Mutating a nanobody against an actinomycete methyltransferase

The target was a methyltransferase family protein from Actinomycetes.

Target sequence: MQPAHAEAGAIRGRVLDAGCGTGEHTLMAAGLGLDATGIDLASRALRTAEDKARVRGRTARFLRYDARELATFSEQFDTALDCGLFHVLGGEVRTAYVAGLRTVLRSGRRCFLLCISDRERGDWGTVHRASRSDVEAAFSDGWRIDSVEPSAIHLIGDPGHVEAWLVALTRT

Starting nanobody, numbered sequentially along the chain: EVQLVESGGGLVQAGGSLRLSCAASGSISGIYFAGWYRQAPGKQRVVVASISSSGFALYSNSVKGRFTISRDNAKNTVYLQMNSLKPEDTAVYYCWLDDDDDVEYWGQGTQVTVSS

Predicted structure:
Amino acid sequence: MQPAHAEAGAIRGRVLDAGCGTGEHTLMAAGLGLDATGIDLASRALRTAEDKARVRGRTARFLRYDARELATFSEQFDTALDCGLFHVLGGEVRTAYVAGLRTVLRSGRRCFLLCISDRERGDWGTVHRASRSDVEAAFSDGWRIDSVEPSAIHLIGDPGHVEAWLVALTRT
Amino acid sequence: EVQLVESGGGLVQAGGSLRLSCAASGSISGIYFAGWYRQAPGKQRVVVASISSSGFALYSNSVKGRFTISRDNAKNTVYLQMNSLKPEDTAVYYCWLDDDDDVEYWGQGTQVTVSS
Repeated sequence: MQPAHAEAGAIRGRVLDAGCGTGEHTLMAAGLGLDATGIDLASRALRTAEDKARVRGRTARFLRYDARELATFSEQFDTALDCGLFHVLGGEVRTAYVAGLRTVLRSGRRCFLLCISDRERGDWGTVHRASRSDVEAAFSDGWRIDSVEPSAIHLIGDPGHVEAWLVALTRT
Repeated sequence: EVQLVESGGGLVQAGGSLRLSCAASGSISGIYFAGWYRQAPGKQRVVVASISSSGFALYSNSVKGRFTISRDNAKNTVYLQMNSLKPEDTAVYYCWLDDDDDVEYWGQGTQVTVSS
């Protein structure tokens, strides 16, 4: 779990976990008593997330949905979480995704994003490392960047961690 | 081997209704996730609706309130009830599903044409 995202009061209301994977952040939000929805394209990961919800006694919604099509999404949210989805997207696909996040949040609502940073020296395949200026450019239209903090992504079962940016955003 | 077969498409006047069905041509282990996409001429395929294992459904803005996705687990069949149809709904409609063994299936598509 990413501790900075779990701070009391920072994540509130109806929560969308975009690219939720096995649902750790979705279930963290549900554990805070929030209305949490996780979306992902990986059905096996979503099955694991639903099993974890049952075992932990938590209620959350999981659905197979392409986050790149968030602009057509029929629901609105108060908080959006992105833990590792942004950095696997590039180019026009990333631009469409960021626009979609803006669409599902009303003005004044927030997004918290964790992405691999340009300070990371390891080889992580096809992910797109981001500089602070890459983040600023990606969220230049329709967003206020509240903070960009050095952070880490901790790998289950692996040594060490991955250098990351923790980004707090407000939809304007 | 196993394919999804859509049915229920056709020509309908604006304001009318259609019910699409999607069933496997053979045996599947069940329905875990399912959904519908549509593709209008010259456009990319886009999401219409998705439904989860628990029956939670989500719709695109363009169809919410008019379309209803549903599933019959006993028949391993997915449906799309389409009401208040508009010319803009004209497209080939494709169903997909993931079965209980995480095997993904897609249909060949069924044409829906809404005349004004």

All structures and binding effects described here are computed predictions, and none should be taken as a laboratory result.

The first round put tyrosine in place of the nanobody's Phe56, leucine in place of Asp98 and tyrosine in place of Asp100, a combination predicted to be strongly deleterious. In the starting design, which served as the template, Phe56 in CDR2 lay against the target's strand residues Thr37, Arg61 and Leu63. In CDR3, Asp98 hydrogen-bonded to the target's Ser43 and formed a salt bridge with Arg64, while Asp100 had a backbone hydrogen bond to Arg47. The variant could not be placed reliably on the target. Removing negative charge beside arginines was a plausible cause, though no mutation was isolated.

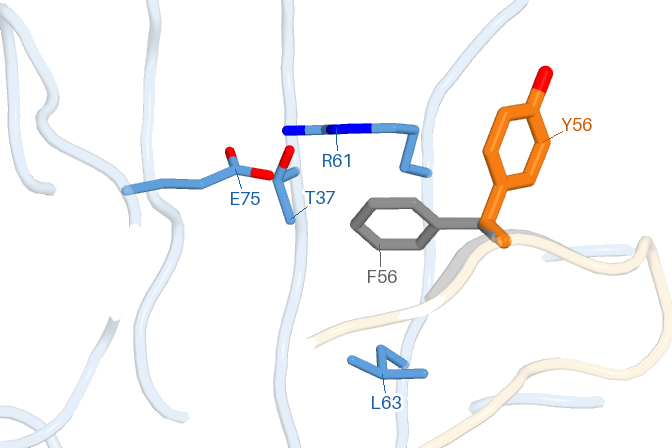
Tyrosine in place of Phe56, overlaid on the template's pose near Thr37, Arg61, Leu63 and Glu75, with the old side chain gray, the new one orange and target residues blue. Each close-up shows one of several predicted models, with close polar atoms joined by dashes; the description keeps to bonds found in a majority of the models.

Round two introduced tryptophan in place of Tyr32 and asparagine in place of Leu58. The predicted effect was again strongly deleterious, and no dependable pose emerged. Tyr32, in CDR1, had rested on the target's helical Arg47 and Glu50 and hydrogen-bonded to the latter, while Leu58, in CDR2, had touched Leu63 and Phe73. Tryptophan may have been too bulky, or asparagine too polar for its hydrophobic neighbors.

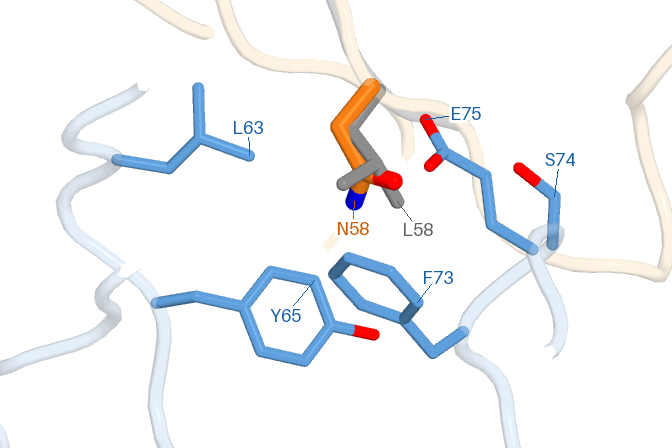
Asparagine in place of Leu58, with the target's Leu63, Tyr65, Phe73, Ser74 and Glu75.

Isoleucine in place of Leu58, tested alone in round three, was predicted to be beneficial. It kept the contacts with the target's Leu63 and Phe73 and also reached Tyr65 and Glu75, while the nanobody's framework residue Asn61 settled against the target's Ser74. Isoleucine is as hydrophobic as leucine but branches nearer the backbone, a shape that apparently fitted this patch better. The variant became the template.

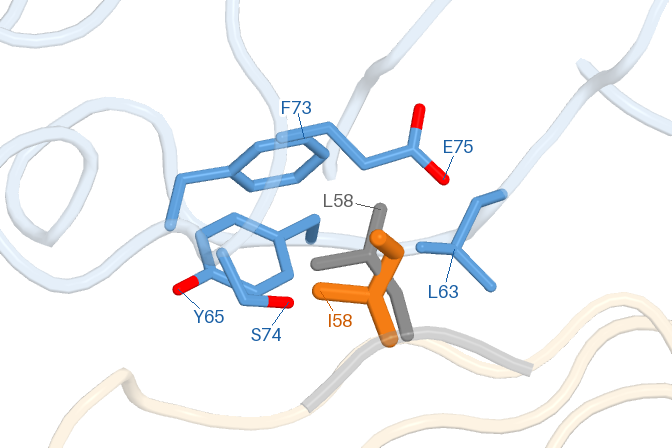
Isoleucine in place of Leu58, with the target's Leu63, Tyr65, Phe73, Ser74 and Glu75.

In round four, aspartate in place of Ser52 and proline in place of Asp102 were together predicted to be strongly deleterious. The complex had no trustworthy pose. Ser52 had only grazed the target's Phe62 and Leu63, which offer a charge no partner, and Asp102 had formed a salt bridge with the target's Arg44. Proline cannot make that bridge and also restricts the backbone, so either mutation could have been responsible.

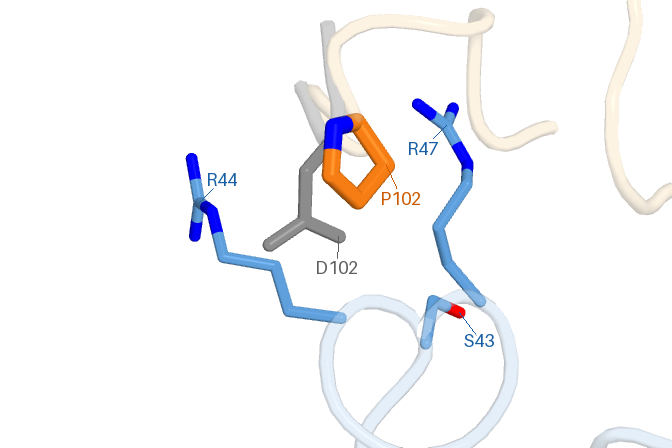
Proline in place of Asp102, with the target's Ser43, Arg44 and Arg47.

Round five combined phenylalanine in place of Tyr32, glutamine in place of Ser50 and glycine in place of Asp98. The prediction was strongly deleterious, with the binding geometry left uncertain. Phenylalanine lacks the hydroxyl that could bond to the target's Glu50, and glycine has no side chain to offer Ser43 or Arg64. Ser50 had sat against the target's Leu63 and hydrogen-bonded to the backbone of Arg64, where a longer glutamine may not have fitted.

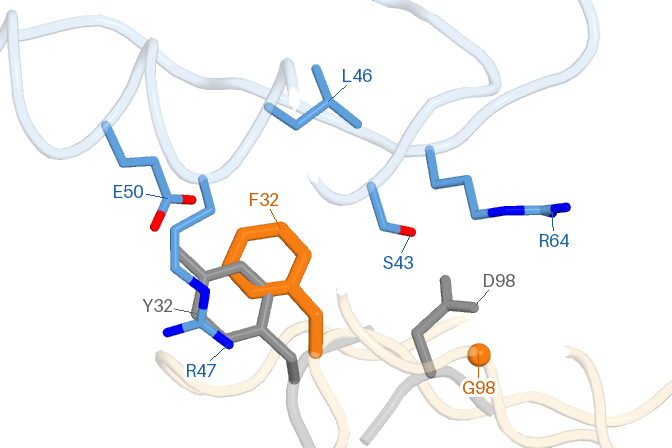
Phenylalanine in place of Tyr32 and glycine in place of Asp98, with the target's Ser43, Leu46, Arg47, Glu50 and Arg64.

Aspartate in place of Tyr32 and glutamate in place of Asp98 followed in round six, and were predicted to be strongly deleterious. No reliable pose was found. The first mutation removed the ring lying on the target's Arg47 and Glu50, and the second lengthened the acid that served Ser43 and Arg64. Their separate effects could not be read from this pair.

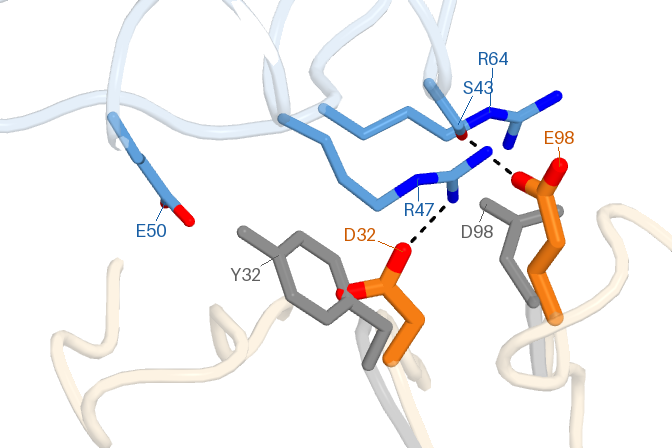
Glutamate in place of Asp98 and aspartate in place of Tyr32, with the target's Ser43, Arg47, Glu50 and Arg64.

Round seven tested serine in place of Ala57, which was predicted to be neutral. Neither side chain at this CDR2 position touched the target consistently, so the added hydroxyl presumably had no partner there. The nanobody's Asp98 lost its packing against the target's Ser43 at no evident cost, and the template stayed as it was.

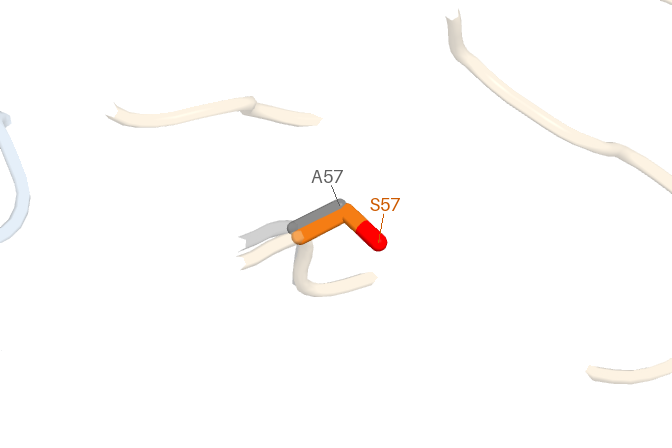
Serine in place of Ala57, with no target residue near enough to be drawn.

For round eight, the mutations were tyrosine in place of Phe56 and aspartate in place of Glu104. This pair was predicted to be beneficial and was carried forward. Tyr56 kept the ring's contacts with the target's Thr37, Arg61 and Leu63, and now also touched and hydrogen-bonded to Glu75. The shorter Asp104, in CDR3, preserved the salt bridge to the target's Arg64, while the nanobody's Asp98 gained one to Arg47 and eased away from Ser43. The new hydroxyl was an appealing explanation, but the credit belonged to the pair.

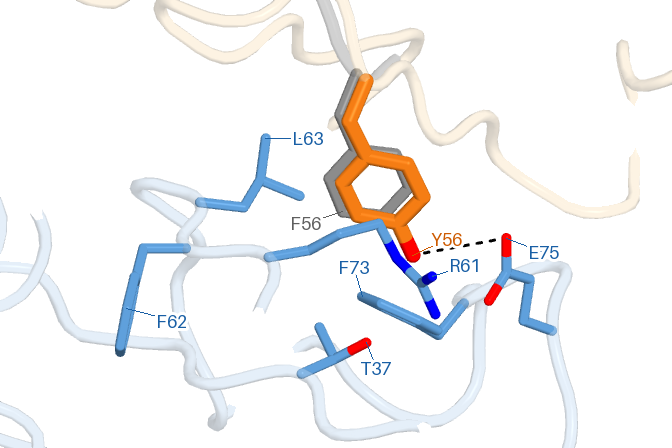
Tyrosine in place of Phe56, with the target's Thr37, Arg61, Phe62, Leu63, Phe73 and Glu75.

Round nine tried aspartate in place of Tyr32 by itself, with a strongly deleterious predicted effect. Asp32 formed a salt bridge with the target's Arg47, but gave up the ring's packing and hydrogen bond and brought a negative charge close to Glu50. The nanobody's Asp98 and Asp99 lost their bonds to Arg47, and Tyr56 packed less against Glu75. In this template, the new bridge seemed to come at the expense of existing interactions.

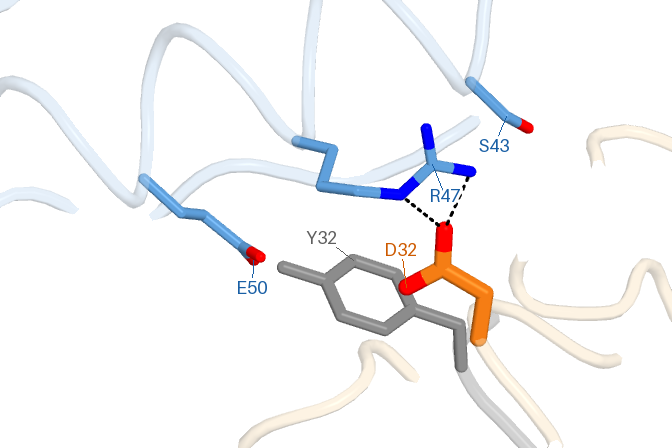
Aspartate in place of Tyr32, with the target's Ser43, Arg47 and Glu50.

Round ten placed three amides in CDR2: glutamine in place of Ser54, asparagine in place of Gly55 and glutamine in place of Tyr56. The set was predicted to be beneficial and formed the new template. The contacts did not explain the gain. Gln54 only brushed the target's Glu50, Asn55 made no lasting contact, and Gln56 kept just Arg61 of the tyrosine's partners. The nanobody's Ser50 also lost its packing on the target's Leu63.

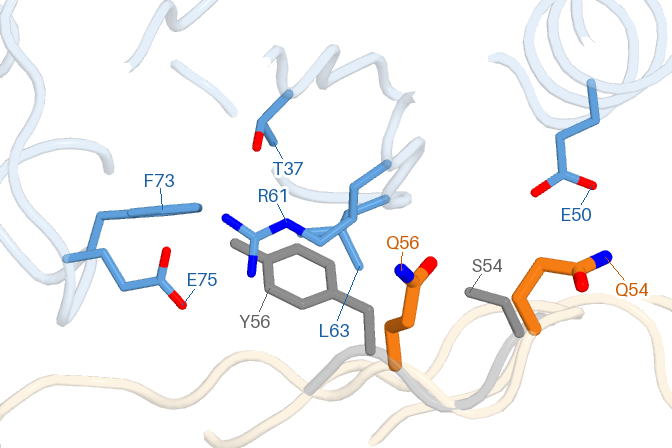
Glutamine in place of both Tyr56 and Ser54, with the target's Thr37, Glu50, Arg61, Leu63, Phe73 and Glu75.

With glutamate in place of Phe33, arginine in place of Gln56 and leucine in place of Ile58, round eleven was predicted to be strongly deleterious. The variant had no convincing pose. Phe33, in CDR1, had packed against the target's Ser43, Leu46 and Arg64, a role poorly suited to a charged group. Arg56 would have faced the like-charged Arg61 of the target, and Leu58 reversed an earlier gain. Each may have contributed.

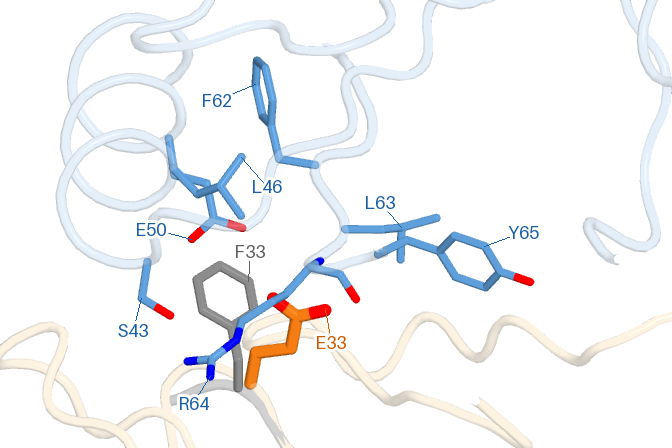
Glutamate in place of Phe33, overlaid on the template's pose near the target's Ser43, Leu46, Glu50, Phe62, Leu63, Arg64 and Tyr65.

Round twelve used leucine in place of Tyr32, tryptophan in place of Asp99 and proline in place of Asp104. The predicted result was deleterious. Leu32 still leaned on the target's Arg47 but lost Glu50, which the nanobody's Phe33 now touched. Trp99 made no stable contact where Asp99 had a backbone hydrogen bond to Arg47, and Pro104 touched the target's Arg64 without a salt bridge. The nanobody's Asp98, Asp100 and Asp102 all lost interactions with Arg47, suggesting that nonpolar contact was a poor substitute for the polar network.

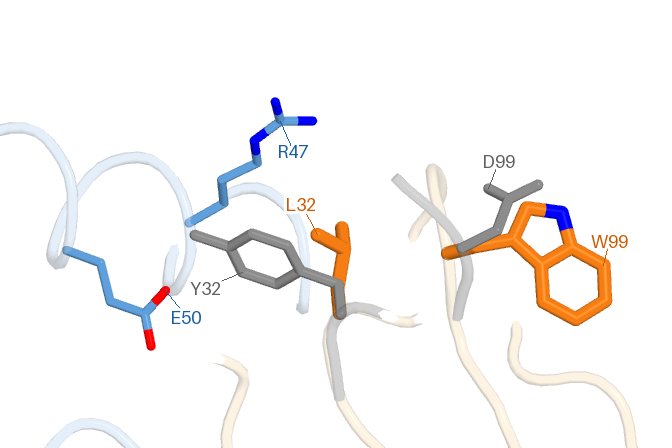
Leucine in place of Tyr32 and tryptophan in place of Asp99, with the target's Arg47 and Glu50.

In round thirteen, CDR3 received glutamate in place of Asp98, tyrosine in place of Asp102 and serine in place of Asp104, which were predicted to be strongly deleterious. Glu98 kept the hydrogen bond to the target's Ser43 and Tyr102 lay against Ser43 and Arg44, but Ser104 no longer engaged the target. These positions lost their salt bridges to Arg44, Arg47 and Arg64. Although CDR1 gained contacts, the nanobody's Val47 let go of the target's Glu69 and Ser50 lost its bond to the Arg64 backbone, so the disturbance appeared to spread beyond CDR3.

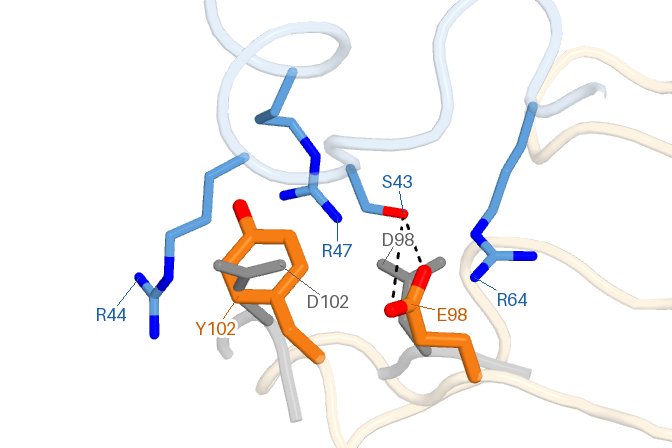
Tyrosine in place of Asp102 and glutamate in place of Asp98, with the target's Ser43, Arg44, Arg47 and Arg64.

Round fourteen isolated glutamate in place of Asp98. Even alone, it was predicted to be strongly deleterious. The contacts gave no reason, since Glu98 retained the bonds to the target's Ser43 and Arg47 and added a salt bridge to Arg64. The longer, more flexible side chain may have been harder to accommodate, and this mutation could also have contributed to the results of rounds six and thirteen.

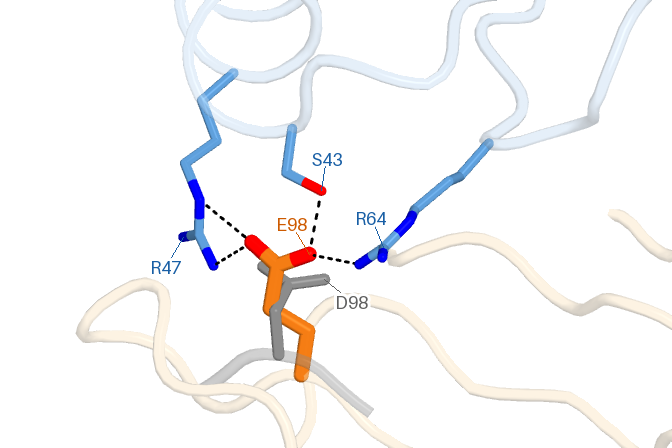
Glutamate in place of Asp98, with the target's Ser43, Arg47 and Arg64.

Round fifteen brought together aspartate in place of Tyr32, tyrosine in place of Gln56 and valine in place of Tyr59. The combination was predicted to be beneficial and was adopted as the template. Tyr56 recovered the target's Thr37, Leu63 and Glu75, including the hydrogen bond. Val59 kept a backbone hydrogen bond to the target's Ser74, though not the backbone-to-backbone one. The nanobody's Lys64 gained a bond to the Ser74 backbone and Ser50 returned to Leu63, while Phe33 and Asp102 lost packing on Ser43 and Arg47, respectively.

Asp32 again bridged to the target's Arg47, this time without closely approaching Glu50. The design differed from the round nine variant only by Gln54, Asn55 and Val59, so these residues together seemed to provide a setting that tolerated the aspartate. That did not show Asp32 itself to be helpful.

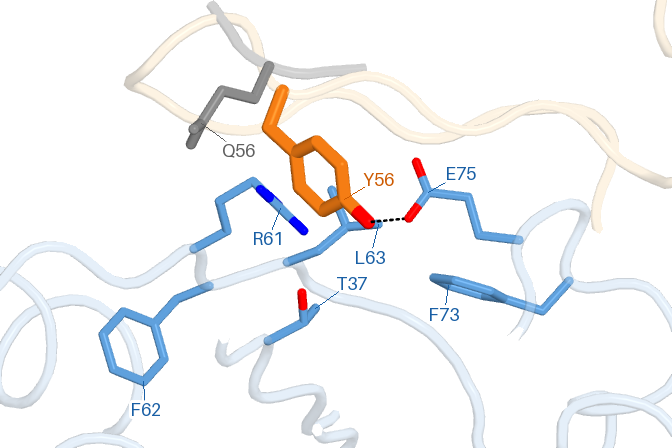
Tyrosine in place of Gln56, with the target's Thr37, Arg61, Phe62, Leu63, Phe73 and Glu75.

Leucine in place of Ser50, tyrosine in place of Ser53 and tyrosine in place of Asp104 made up round sixteen, for which the prediction was strongly deleterious. Leu50 touched the target's Tyr65 but lost Leu63 and the bond to the Arg64 backbone. Tyr53 merely skimmed the target's Arg47 and Glu50, whereas serine had hydrogen-bonded to Glu50. Tyr104 traded the Arg64 salt bridge for packing and a hydrogen bond. Despite some new packing by Phe33 and Gln54, the nanobody's Val47 lost the target's Tyr65 and Glu69, as though the larger side chains had pushed the framework away.

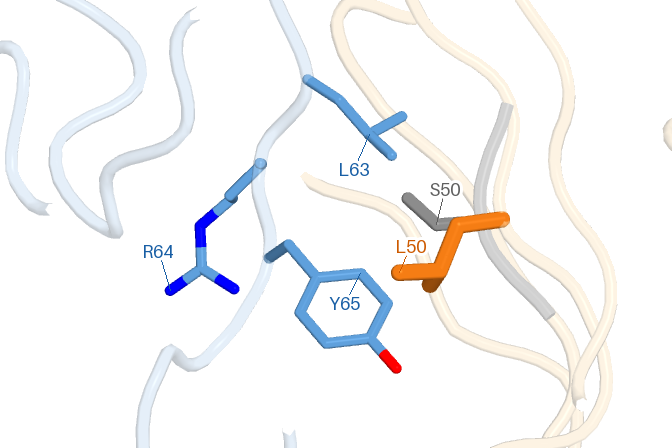
Leucine in place of Ser50, with the target's Leu63, Arg64 and Tyr65.

Round seventeen examined tyrosine in place of Asp102 on its own. It was predicted to be neutral, and the template was retained. The salt bridges to the target's Arg44 and Arg47 and a hydrogen bond to the Arg44 backbone gave way to packing on Ser43, Arg44 and Arg47. Elsewhere in the nanobody, Phe33 regained the target's Ser43, Asp99 lost its bond to Arg47, and Asp32 came near Glu50. An aromatic ring can lie favorably along arginine side chains, which may have offset the losses.

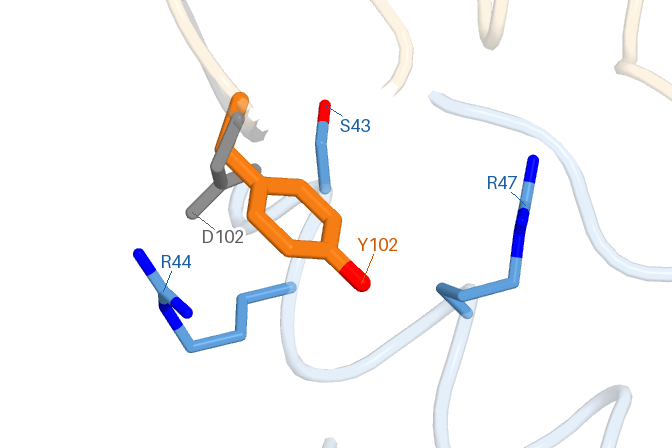
Tyrosine in place of Asp102, with the target's Ser43, Arg44 and Arg47.

The best design overall came from round fifteen. It differed from the start by Asp32, Gln54, Asn55, Tyr56, Ile58, Val59 and Asp104, and was predicted to bind far better, with a confidently modelled interface.

Final nanobody: EVQLVESGGGLVQAGGSLRLSCAASGSISGIDFAGWYRQAPGKQRVVVASISSQNYAIVSNSVKGRFTISRDNAKNTVYLQMNSLKPEDTAVYYCWLDDDDDVDYWGQGTQVTVSS

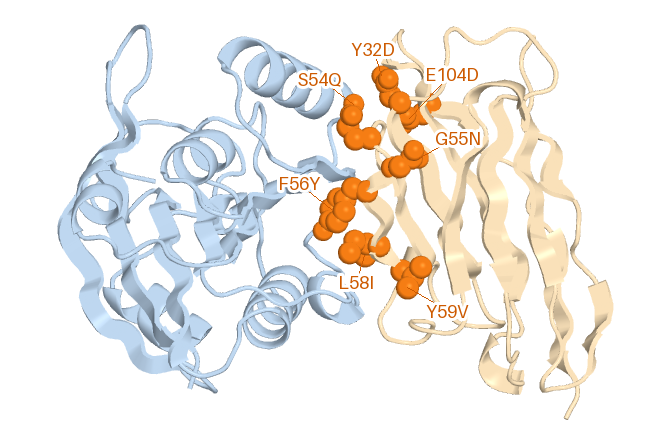
The final complex, with the target pale blue, the nanobody pale orange and the side chains that differ from the start as orange spheres.

Against this target, the predictions favored an acidic CDR3 facing Arg44, Arg47 and Arg64. Nanobody position 98 called for aspartate specifically, and 104 did well with an acid, while 102 accepted aspartate or tyrosine. On the target's strands and adjoining loop, the favored residues were isoleucine at 58, against Leu63, Tyr65 and Phe73, and tyrosine at 56, reaching Glu75, although glutamine there also featured in a predicted gain. The better designs all kept small hydrogen-bonding serines at 50 and 53, Phe33 against the target's Leu46 and Arg64, and the framework residues Val47, Asn61 and Lys64, which met the target between Tyr65 and Ser74. Trp96, never mutated, also packed on the target's Arg64.

The predictions argued against lengthening Asp98 and, less directly because the mutations came in groups, against bulk at 50 and 53, charge at 33, proline in CDR3 and removing several CDR3 acids at once. Position 32 accepted tyrosine, but took aspartate only alongside the altered CDR2. An added salt bridge was not enough to make a mutation favorable in these predictions, so each one had to be judged in its own template.